A minibinder against a PAP2/haloperoxidase domain protein

A helical tryptophan is the landmark of this site, its broad indole ring meeting both the strands and a helix of the starting binder. It belongs to the target, a phosphatidic acid phosphatase type 2/haloperoxidase domain-containing protein from the FCB group of bacteria. All structures and effects described here are predictions from models, and none has been checked by experiment.

Target sequence: MRRILGYVVVGTLACSGQLSAQRSSTDNVELSGDILATALPAAALASTLIWKDDQRATLQFAMTTVTSFAVTHVLKRVVDKPRPNGGDHAWPSGHTSSAFSGAAFLQIRHGWRVGVPAYLLAGYVGWTRAYVDAHDYWDVLGGTIVGIGSAYLFAKPYDPNRIAVSLGKRDEAYSMEVSFRF

Starting binder, 92 residues: SVEVTATMSVDEDGNVLTIKMVMTGLSKKNQKKLDALFDEYAPIFEKREKMLAKKAKANGGKYTEESMMDDFETFMIIMEMLYKIMMILQSN

In silico complex, binder last:
């Protein structure tokens, strides 16, 4: 059993049946999510360019971004899940994967002082996708894992179990844990 | 009804980021489907964990191109299982 003293982000995903998505029209929420989905990777890139001694980090960022984009868009086409708003290619969320890839890269590179606020902003981006009915929370969860996983693929070497899974069942509760070792 | 809770946490040393998904309120039909899915994937992940640990010992703990490809494969198996869970829970 693992005791968790560090606390970064807590989110709740609830599935309650076939309730239709609300017709939200809040353009400001959507715009803020769009801006942050770009701003987080941009900040990650800028962090590799401004500190000149870190040319390898720029390559690692590029590989993170390409991987996140490629995996996201391949899965969108293969899975072809309908969106709450009637569109297609919902899973996984591209805004979410972009935001979390930037946040995870910043966390790996600059530690948790930068990582905590970055992950909070990425969580907000994910929420905006559900709020505007572009994605459900399954899409957000998928994007979160794609984004974080893409960054951790190119993180510091030397942990053979850097991406690990633990499955559990207790009574009628099922759990799946995805762990990223840094 | 089905409830899915996802949490994100960090261990006390700041070295492990965990995303934990807990699913409750499932129908008996979906419990049987998840039981079968977990029975299918649990040995897959267990065998991979042992294989990756052996490879790390054998190569002196160096992170190689093979290590990165192994991690990518684990990552894609995780996405595959997550997709299957989603399909089970949304089919109810």
């Amino acid at each position: 059993m693992r005791r968790i003293l560090g606390y970064v982000v807590v989110g709740t995903l609830a599935c309650s049946g076939q309730l239709s998505a609300q017709r939200s029209s809040t353009d400001n929420v959507e715009l803020s999510g769009d801006i942050l989905a770009t701003a987080l990777p941009a900040a990650a890139l800028a962090s590799t360019l401004i500190w000149k001694d870190d040319q390898r980090a720029t390559l690692q960022f590029a590989m993170t971004t390409v991987t996140s984009f490629a995996v996201t868009h391949v899965l969108k086409r293969v899975v072809d899940k309908p969106r709450p708003n009637g569109g297609d290619h919902a899973w996984p969320s591209g805004h979410t994967s972009s935001a979390f890839s930037g946040a995870a890269f910043l966390q790996i590179r600059h530690g948790w002082r930068v990582g905590v606020p970055a992950y909070l902003l990425a969580g907000y981006v994910g929420w905006t996708r559900a709020y505007v009915d572009a994605h459900d929370y399954w899409d957000v969860l998928g994007g979160t894992i794609v984004g974080i996983g893409s960054a951790y693929l190119f993180a510091k070497p030397y942990d053979p179990n850097r991406i690990a899974v633990s499955l559990g069942k207790r009574d009628e509760a099922y759990s799946m844990e995805v762990s990223f070792r840094f | 009804s089905v409830e899915v809770t996802a949490t994100m946490s960090v261990d006390e040393d700041g070295n492990v980021l965990t995303i934990k998904m807990v699913m409750t309120g499932l129908s008996k039909k979906n419990q049987k489907k998840l039981d079968a899915l977990f029975d299918e994937y649990a040995p897959i992940f267990e065998k991979r964990e042992k294989m990756l640990a052996k490879k790390a010992k054998a190569n002196g703990g160096k992170y190689t191109e093979e290590s990165m490809m192994d991690d990518f494969e684990t990552f894609m198996i995780i996405m595959e299982m997550l997709y299957k869970i989603m399909m089970i829970l949304q089919s109810n």

That tryptophan is the target's Trp138. The binder's second helix lies across it and the neighboring hydrophobic helices. The binder's second strand pairs with the target strand running from Tyr174 to Phe180, and its first helix covers the target's Tyr174 and Leu167. Each mutant below carries one replacement in the binder and is compared with the parent sequence, meaning the best design up to that point.

1. The replacement p.Met86Val shortens a residue in the binder's second helix that rests against the target's Lys81, Trp91 and Trp138. Predicted binding is weaker, and the parent sequence stays. Valine reaches only Trp138, and the binder's Val4 and Leu17 lose their contacts with the target's Leu13 and Tyr119, respectively. Methionine's long, flexible chain probably spans this site in a way that a short, branched one cannot.

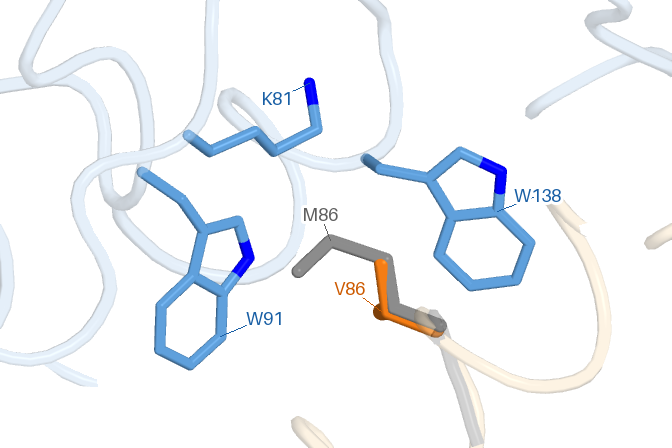
The p.Met86Val site, with the old side chain in gray, the new one in orange, and the target's Lys81, Trp91 and Trp138 in blue. The close-ups each come from a single predicted structure, whose polar contacts are dashed; some don't hold up in repeat predictions, and the text doesn't count them.

2. In the same helix, Phe75 lies against the target's Val71, Ile145, Val146 and Gly149, and p.Phe75Gly removes its side chain. Predicted binding is essentially unchanged, so the parent sequence is kept. Glycine makes no consistent contact with the target. The contacts do not explain why losing a whole ring costs so little, though the surrounding interface may be enough to hold the helix in place.

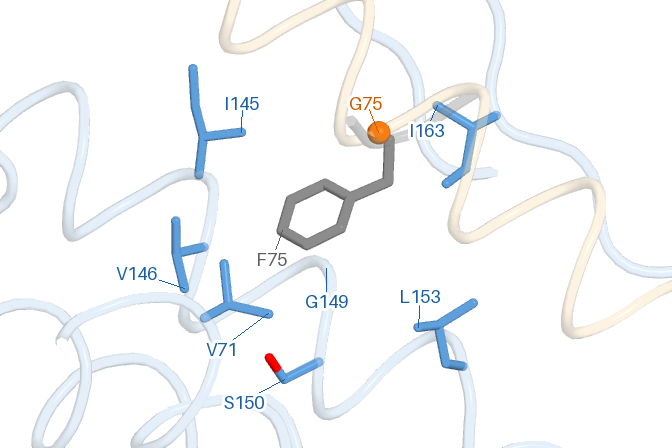
The p.Phe75Gly site, with the target's Val71, Ile145, Val146 and Gly149.

3. Val16 sits in the loop just before the binder's second strand, touching the target's Arg181. The replacement p.Val16Pro is expected to enhance affinity greatly, and this mutant becomes the parent sequence. Proline still touches Arg181, while its neighbors adjust. The binder's Asn15 gains contact with Arg181 and trades a backbone-to-backbone hydrogen bond with the target's Phe182 for one made through its side chain. The binder's Leu17 now reaches the target's Tyr152. Because proline restricts backbone rotation, it may hold the loop in a shape suited to strand pairing.

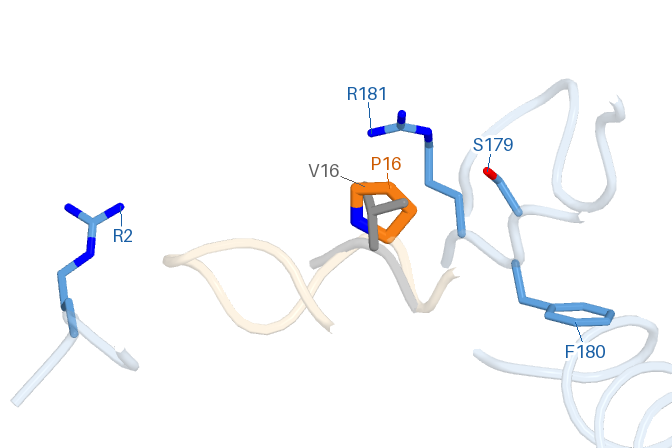
The p.Val16Pro site, beside the target's Ser179, Phe180 and Arg181.

4. With p.Met81Phe, an aromatic ring replaces a second-helix methionine that contacts Leu167 and Met176 on the target's strands. Predicted binding is much weaker, and the replacement is dropped. Phenylalanine touches the same residues. Elsewhere, the binder's Asn15 and Pro16 pick up contacts, while its Asp71 no longer rests against the target's Arg162. These shifts do not clearly account for so large an effect, but a rigid ring may fit poorly where methionine can bend.

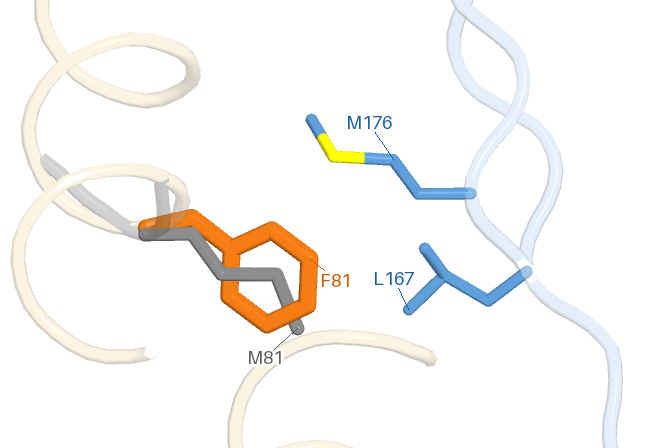
The p.Met81Phe site, with the target's Leu167 and Met176.

5. Ala6, in the binder's first strand, forms a backbone hydrogen bond with the target's Gly11. Enlarging it through p.Ala6Leu is expected to hurt considerably, so alanine remains. Leucine reaches the target's Leu141, but the Gly11 bond disappears, as does the salt bridge between the binder's Lys20 and the target's Glu177. The extra bulk may push the strands out of position, costing more than the hydrophobic contact returns.

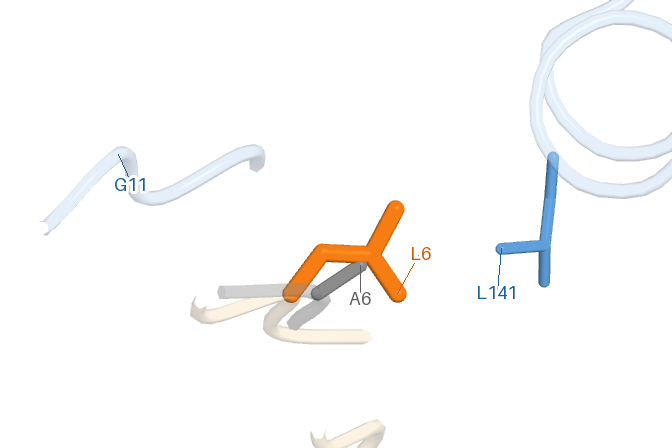
The p.Ala6Leu site, with the target's Gly11 and Leu141.

6. The replacement p.Asp13Glu lengthens an acidic residue in the loop between the binder's strands, where aspartate only grazes the target's Arg2. It is expected to leave affinity about where it was, and the parent sequence stands. Glutamate finds no lasting partner on the target. This position probably lies too near the margin of the interface for the added reach to matter.

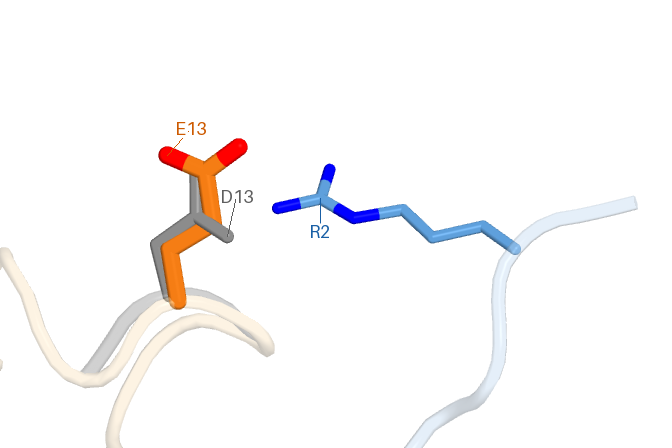
The p.Asp13Glu site, near the target's Arg2.

7. On the binder's first helix, Asp35 forms a salt bridge with the target's Lys169 and both touches and hydrogen-bonds to its Tyr174. Reversing the charge with p.Asp35Lys is expected to reduce affinity, and the mutant is set aside. Lysine loses the salt bridge and the hydrogen bond, keeping only a glancing contact with Tyr174. A carboxylate can serve both an amino group and a phenolic hydroxyl, whereas a positive charge here is likely to be repelled by Lys169.

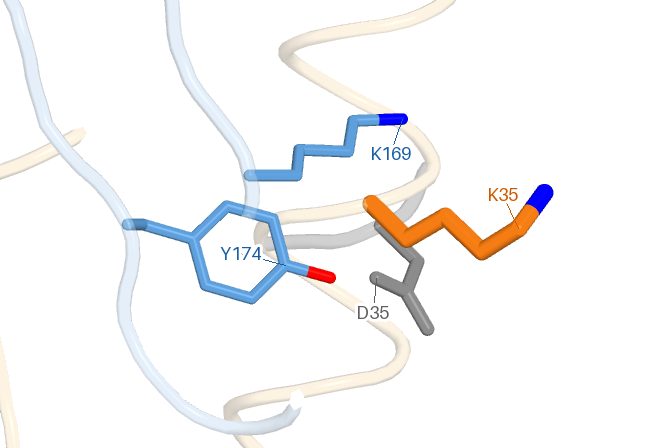
The p.Asp35Lys site, with the target's Lys169 and Tyr174.

8. Tyr83, in the binder's second helix, leans on the target's Val79 and Trp91, and p.Tyr83Phe takes away only its hydroxyl. Predicted binding is weaker, so tyrosine is retained. Phenylalanine keeps the same partners, and the binder's Thr7 gains a contact with the target's Tyr7. The contacts offer no explanation for the decline, since no hydrogen bond from the hydroxyl to the target was evident.

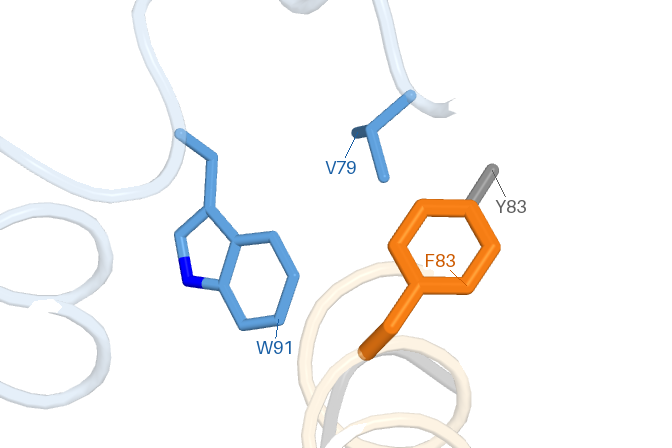
The p.Tyr83Phe site, with the target's Val79 and Trp91.

9. The replacement p.Phe75Leu revisits the binder ring that, in the current parent sequence, touches the target's Val71, Ile145, Val146, Gly149 and Ile163. Predicted binding hardly changes, and phenylalanine stays. Leucine contacts only Gly149. Taken with the glycine mutant, this suggests that the side chain here contributes little overall, however well surrounded it looks.

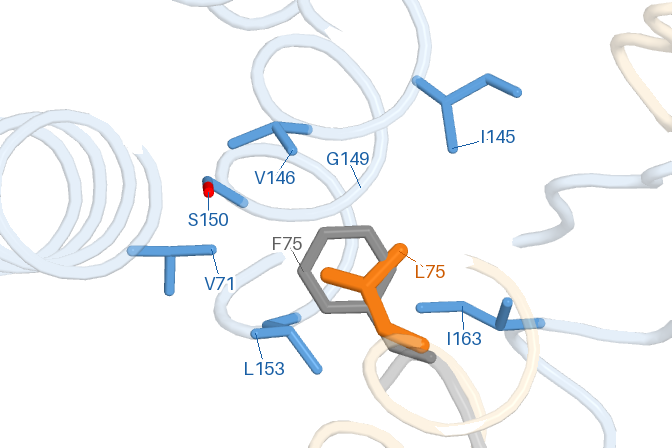
The p.Phe75Leu site, with the target's Val71, Ile145, Val146, Gly149 and Ile163.

10. Near the end of the binder's second helix, Gln90 hydrogen-bonds to the target's Asp136 and lies against Trp138. The replacement p.Gln90Leu is expected to reduce affinity sharply and is not carried forward. The mutant cannot be placed on the target with confidence, so its contacts are unknown. Leucine cannot donate a hydrogen bond to a carboxylate, and losing that polar anchor is a plausible cause.

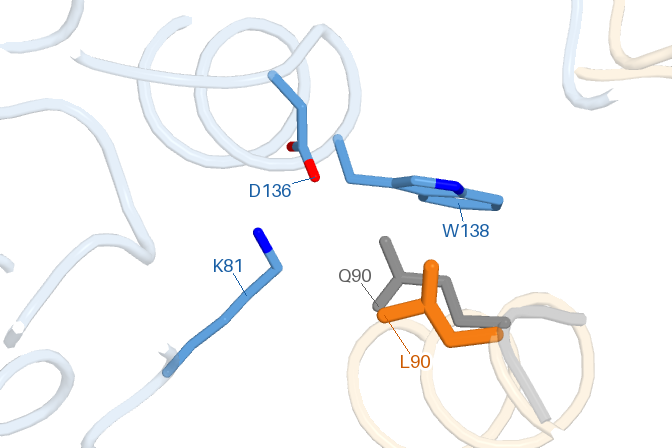
The p.Gln90Leu mutant laid over the parent's pose, with the target's Lys81, Asp136 and Trp138.

11. Val4, in the binder's first strand, shares a backbone hydrogen bond with the target's Leu13 and touches Leu13, Cys15 and Trp138. With p.Val4Tyr, predicted binding is far weaker, leaving the parent sequence in place. No reliable bound arrangement emerges for this mutant. Tyrosine may simply be too large for the space beside Trp138, although the uncertain structure cannot confirm a clash.

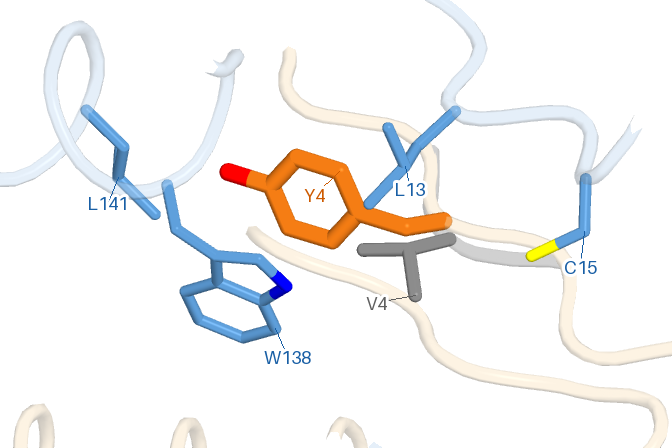
The p.Val4Tyr site, with the target's Leu13, Cys15, Trp138 and Leu141.

12. The replacement p.Leu26Glu puts a charge in the loop after the binder's second strand, where leucine touches the target's Tyr174. It is expected to hurt, and leucine is kept. Glutamate holds no stable contact with the target. The binder's Asp39 gains a salt bridge with the target's Lys169, evidently without making up the difference. A carboxylate is probably a poor cover for the tyrosine ring, especially with the target's Glu172 nearby.

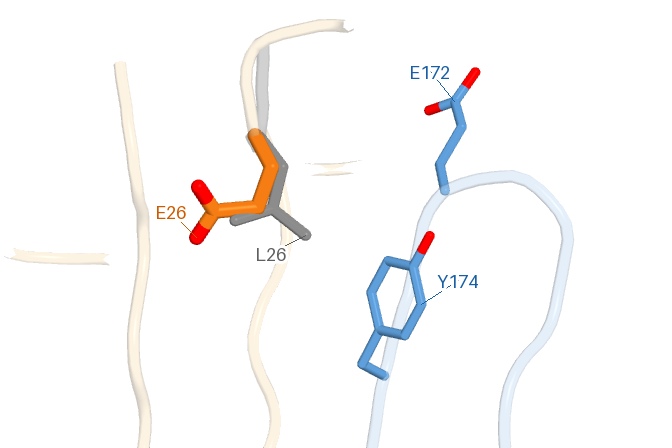
The p.Leu26Glu site, with the target's Glu172 and Tyr174.

13. The binder's loop residue Asn15 touches the target's Arg181 and hydrogen-bonds to the backbone of Phe182. Exchanging its amide for an acid, p.Asn15Asp, is expected to reduce affinity markedly, so asparagine remains. Aspartate keeps both interactions and also lies against Phe182, while the binder's Leu17 loses the target's Tyr152. The contacts alone say little about the size of the drop. Despite the neighboring arginine, a negative charge may be unwelcome so close to the carboxyl end of the modelled target chain.

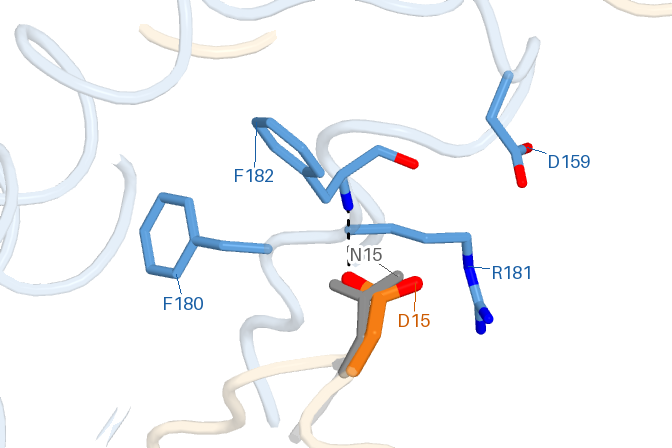
The p.Asn15Asp site, with the target's Asp159, Phe180, Arg181 and Phe182.

14. Asp71, in the binder's second helix, rests against the target's Arg162 and hydrogen-bonds to its backbone. The replacement p.Asp71Gln is expected to help, and it joins Pro16 in the parent sequence. Glutamine instead bonds to the backbone of the target's Pro160 and Ile163. The binder's Met8 and Met23 gain contacts, while its Tyr63 no longer rests against Arg162. A longer, neutral amide can both donate and accept hydrogen bonds, which probably suits the backbone of this target loop better than a carboxylate does.

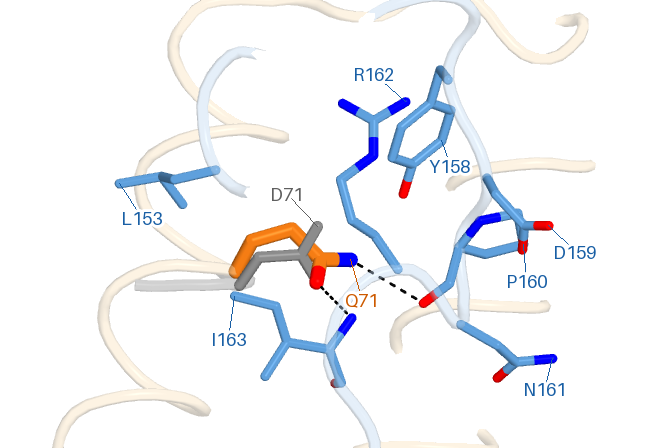
The p.Asp71Gln site, with the target's Asp159, Pro160, Arg162 and Ile163.

15. On the binder's first helix, Glu49 makes only a faint contact with the target's Asn161. With p.Glu49Gln, predicted binding is stronger, and the mutant becomes the new parent sequence. Glutamine hydrogen-bonds to Asn161, and the binder's Ala56 and Tyr63 gain contacts with the target's Tyr158 and Lys156, respectively. The amide pairing, perhaps aided by removing a negative charge near the target's Asp159, may let this loop settle against the binder.

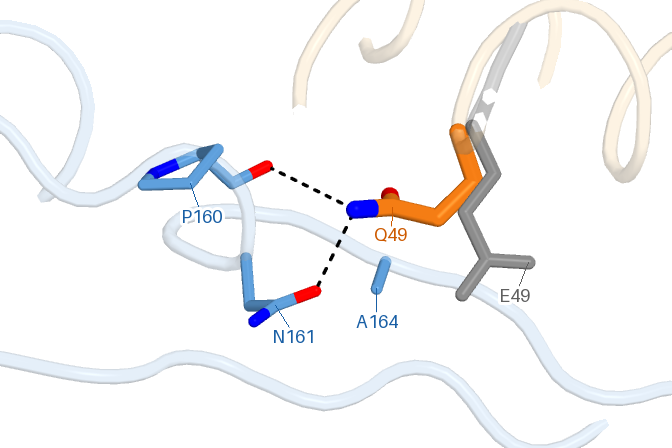
The p.Glu49Gln site, with the target's Pro160, Asn161 and Ala164.

16. The replacement p.Leu34Met changes a first-helix residue of the binder that touches the target's Tyr174. Predicted binding is about the same, and the parent sequence is retained. Methionine preserves the contact, and a salt bridge appears between the binder's Asp39 and the target's Lys169 without a clear net benefit. Either hydrophobic side chain seems able to cover this part of the ring.

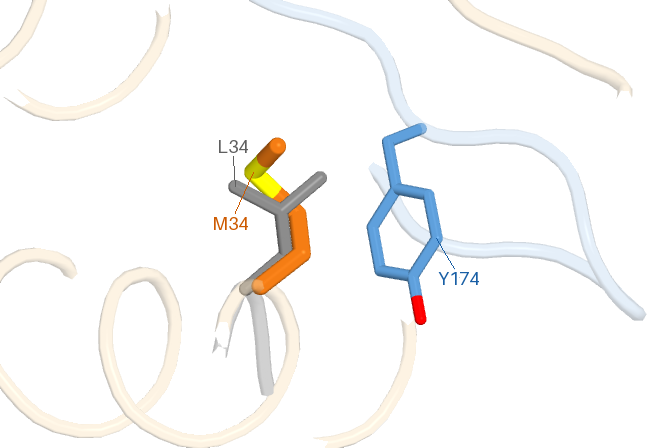
The p.Leu34Met site, with the target's Tyr174.

The best design overall carries p.Val16Pro, p.Glu49Gln and p.Asp71Gln. Its interface is modelled with confidence, and its predicted binding is much stronger than that of the starting binder.

Final binder sequence: SVEVTATMSVDEDGNPLTIKMVMTGLSKKNQKKLDALFDEYAPIFEKRQKMLAKKAKANGGKYTEESMMDQFETFMIIMEMLYKIMMILQSN

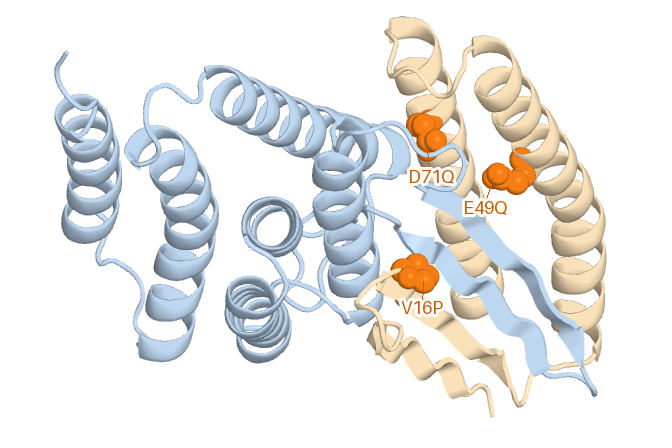
The final complex, with the target in pale blue, the binder in pale orange, and side chains that differ from the start as orange spheres.

For this target, the predictions favor a binder that pairs with the strand from Tyr174 to Phe180, entering it through Asn15 and a rigid Pro16. Along the target loop from Tyr158 to Ile163, they favor neutral amides over acids at binder positions 49 and 71. Around the target's Trp91 and Trp138, they favor a long Met86, a tyrosine at 83, and Gln90 to bond with the target's Asp136. The target's Tyr174 is best served by hydrophobic residues at binder positions 26 and 34, together with Asp35, which also engages the target's Lys169.

The models argue against large side chains at binder positions 4 and 6, a rigid ring in place of Met81, acids at 15 and 26, and a positive charge at 35. Positions 13 and 75 tolerate the replacements tried, and position 75 shows that a residue can touch much of the target while adding little to predicted affinity.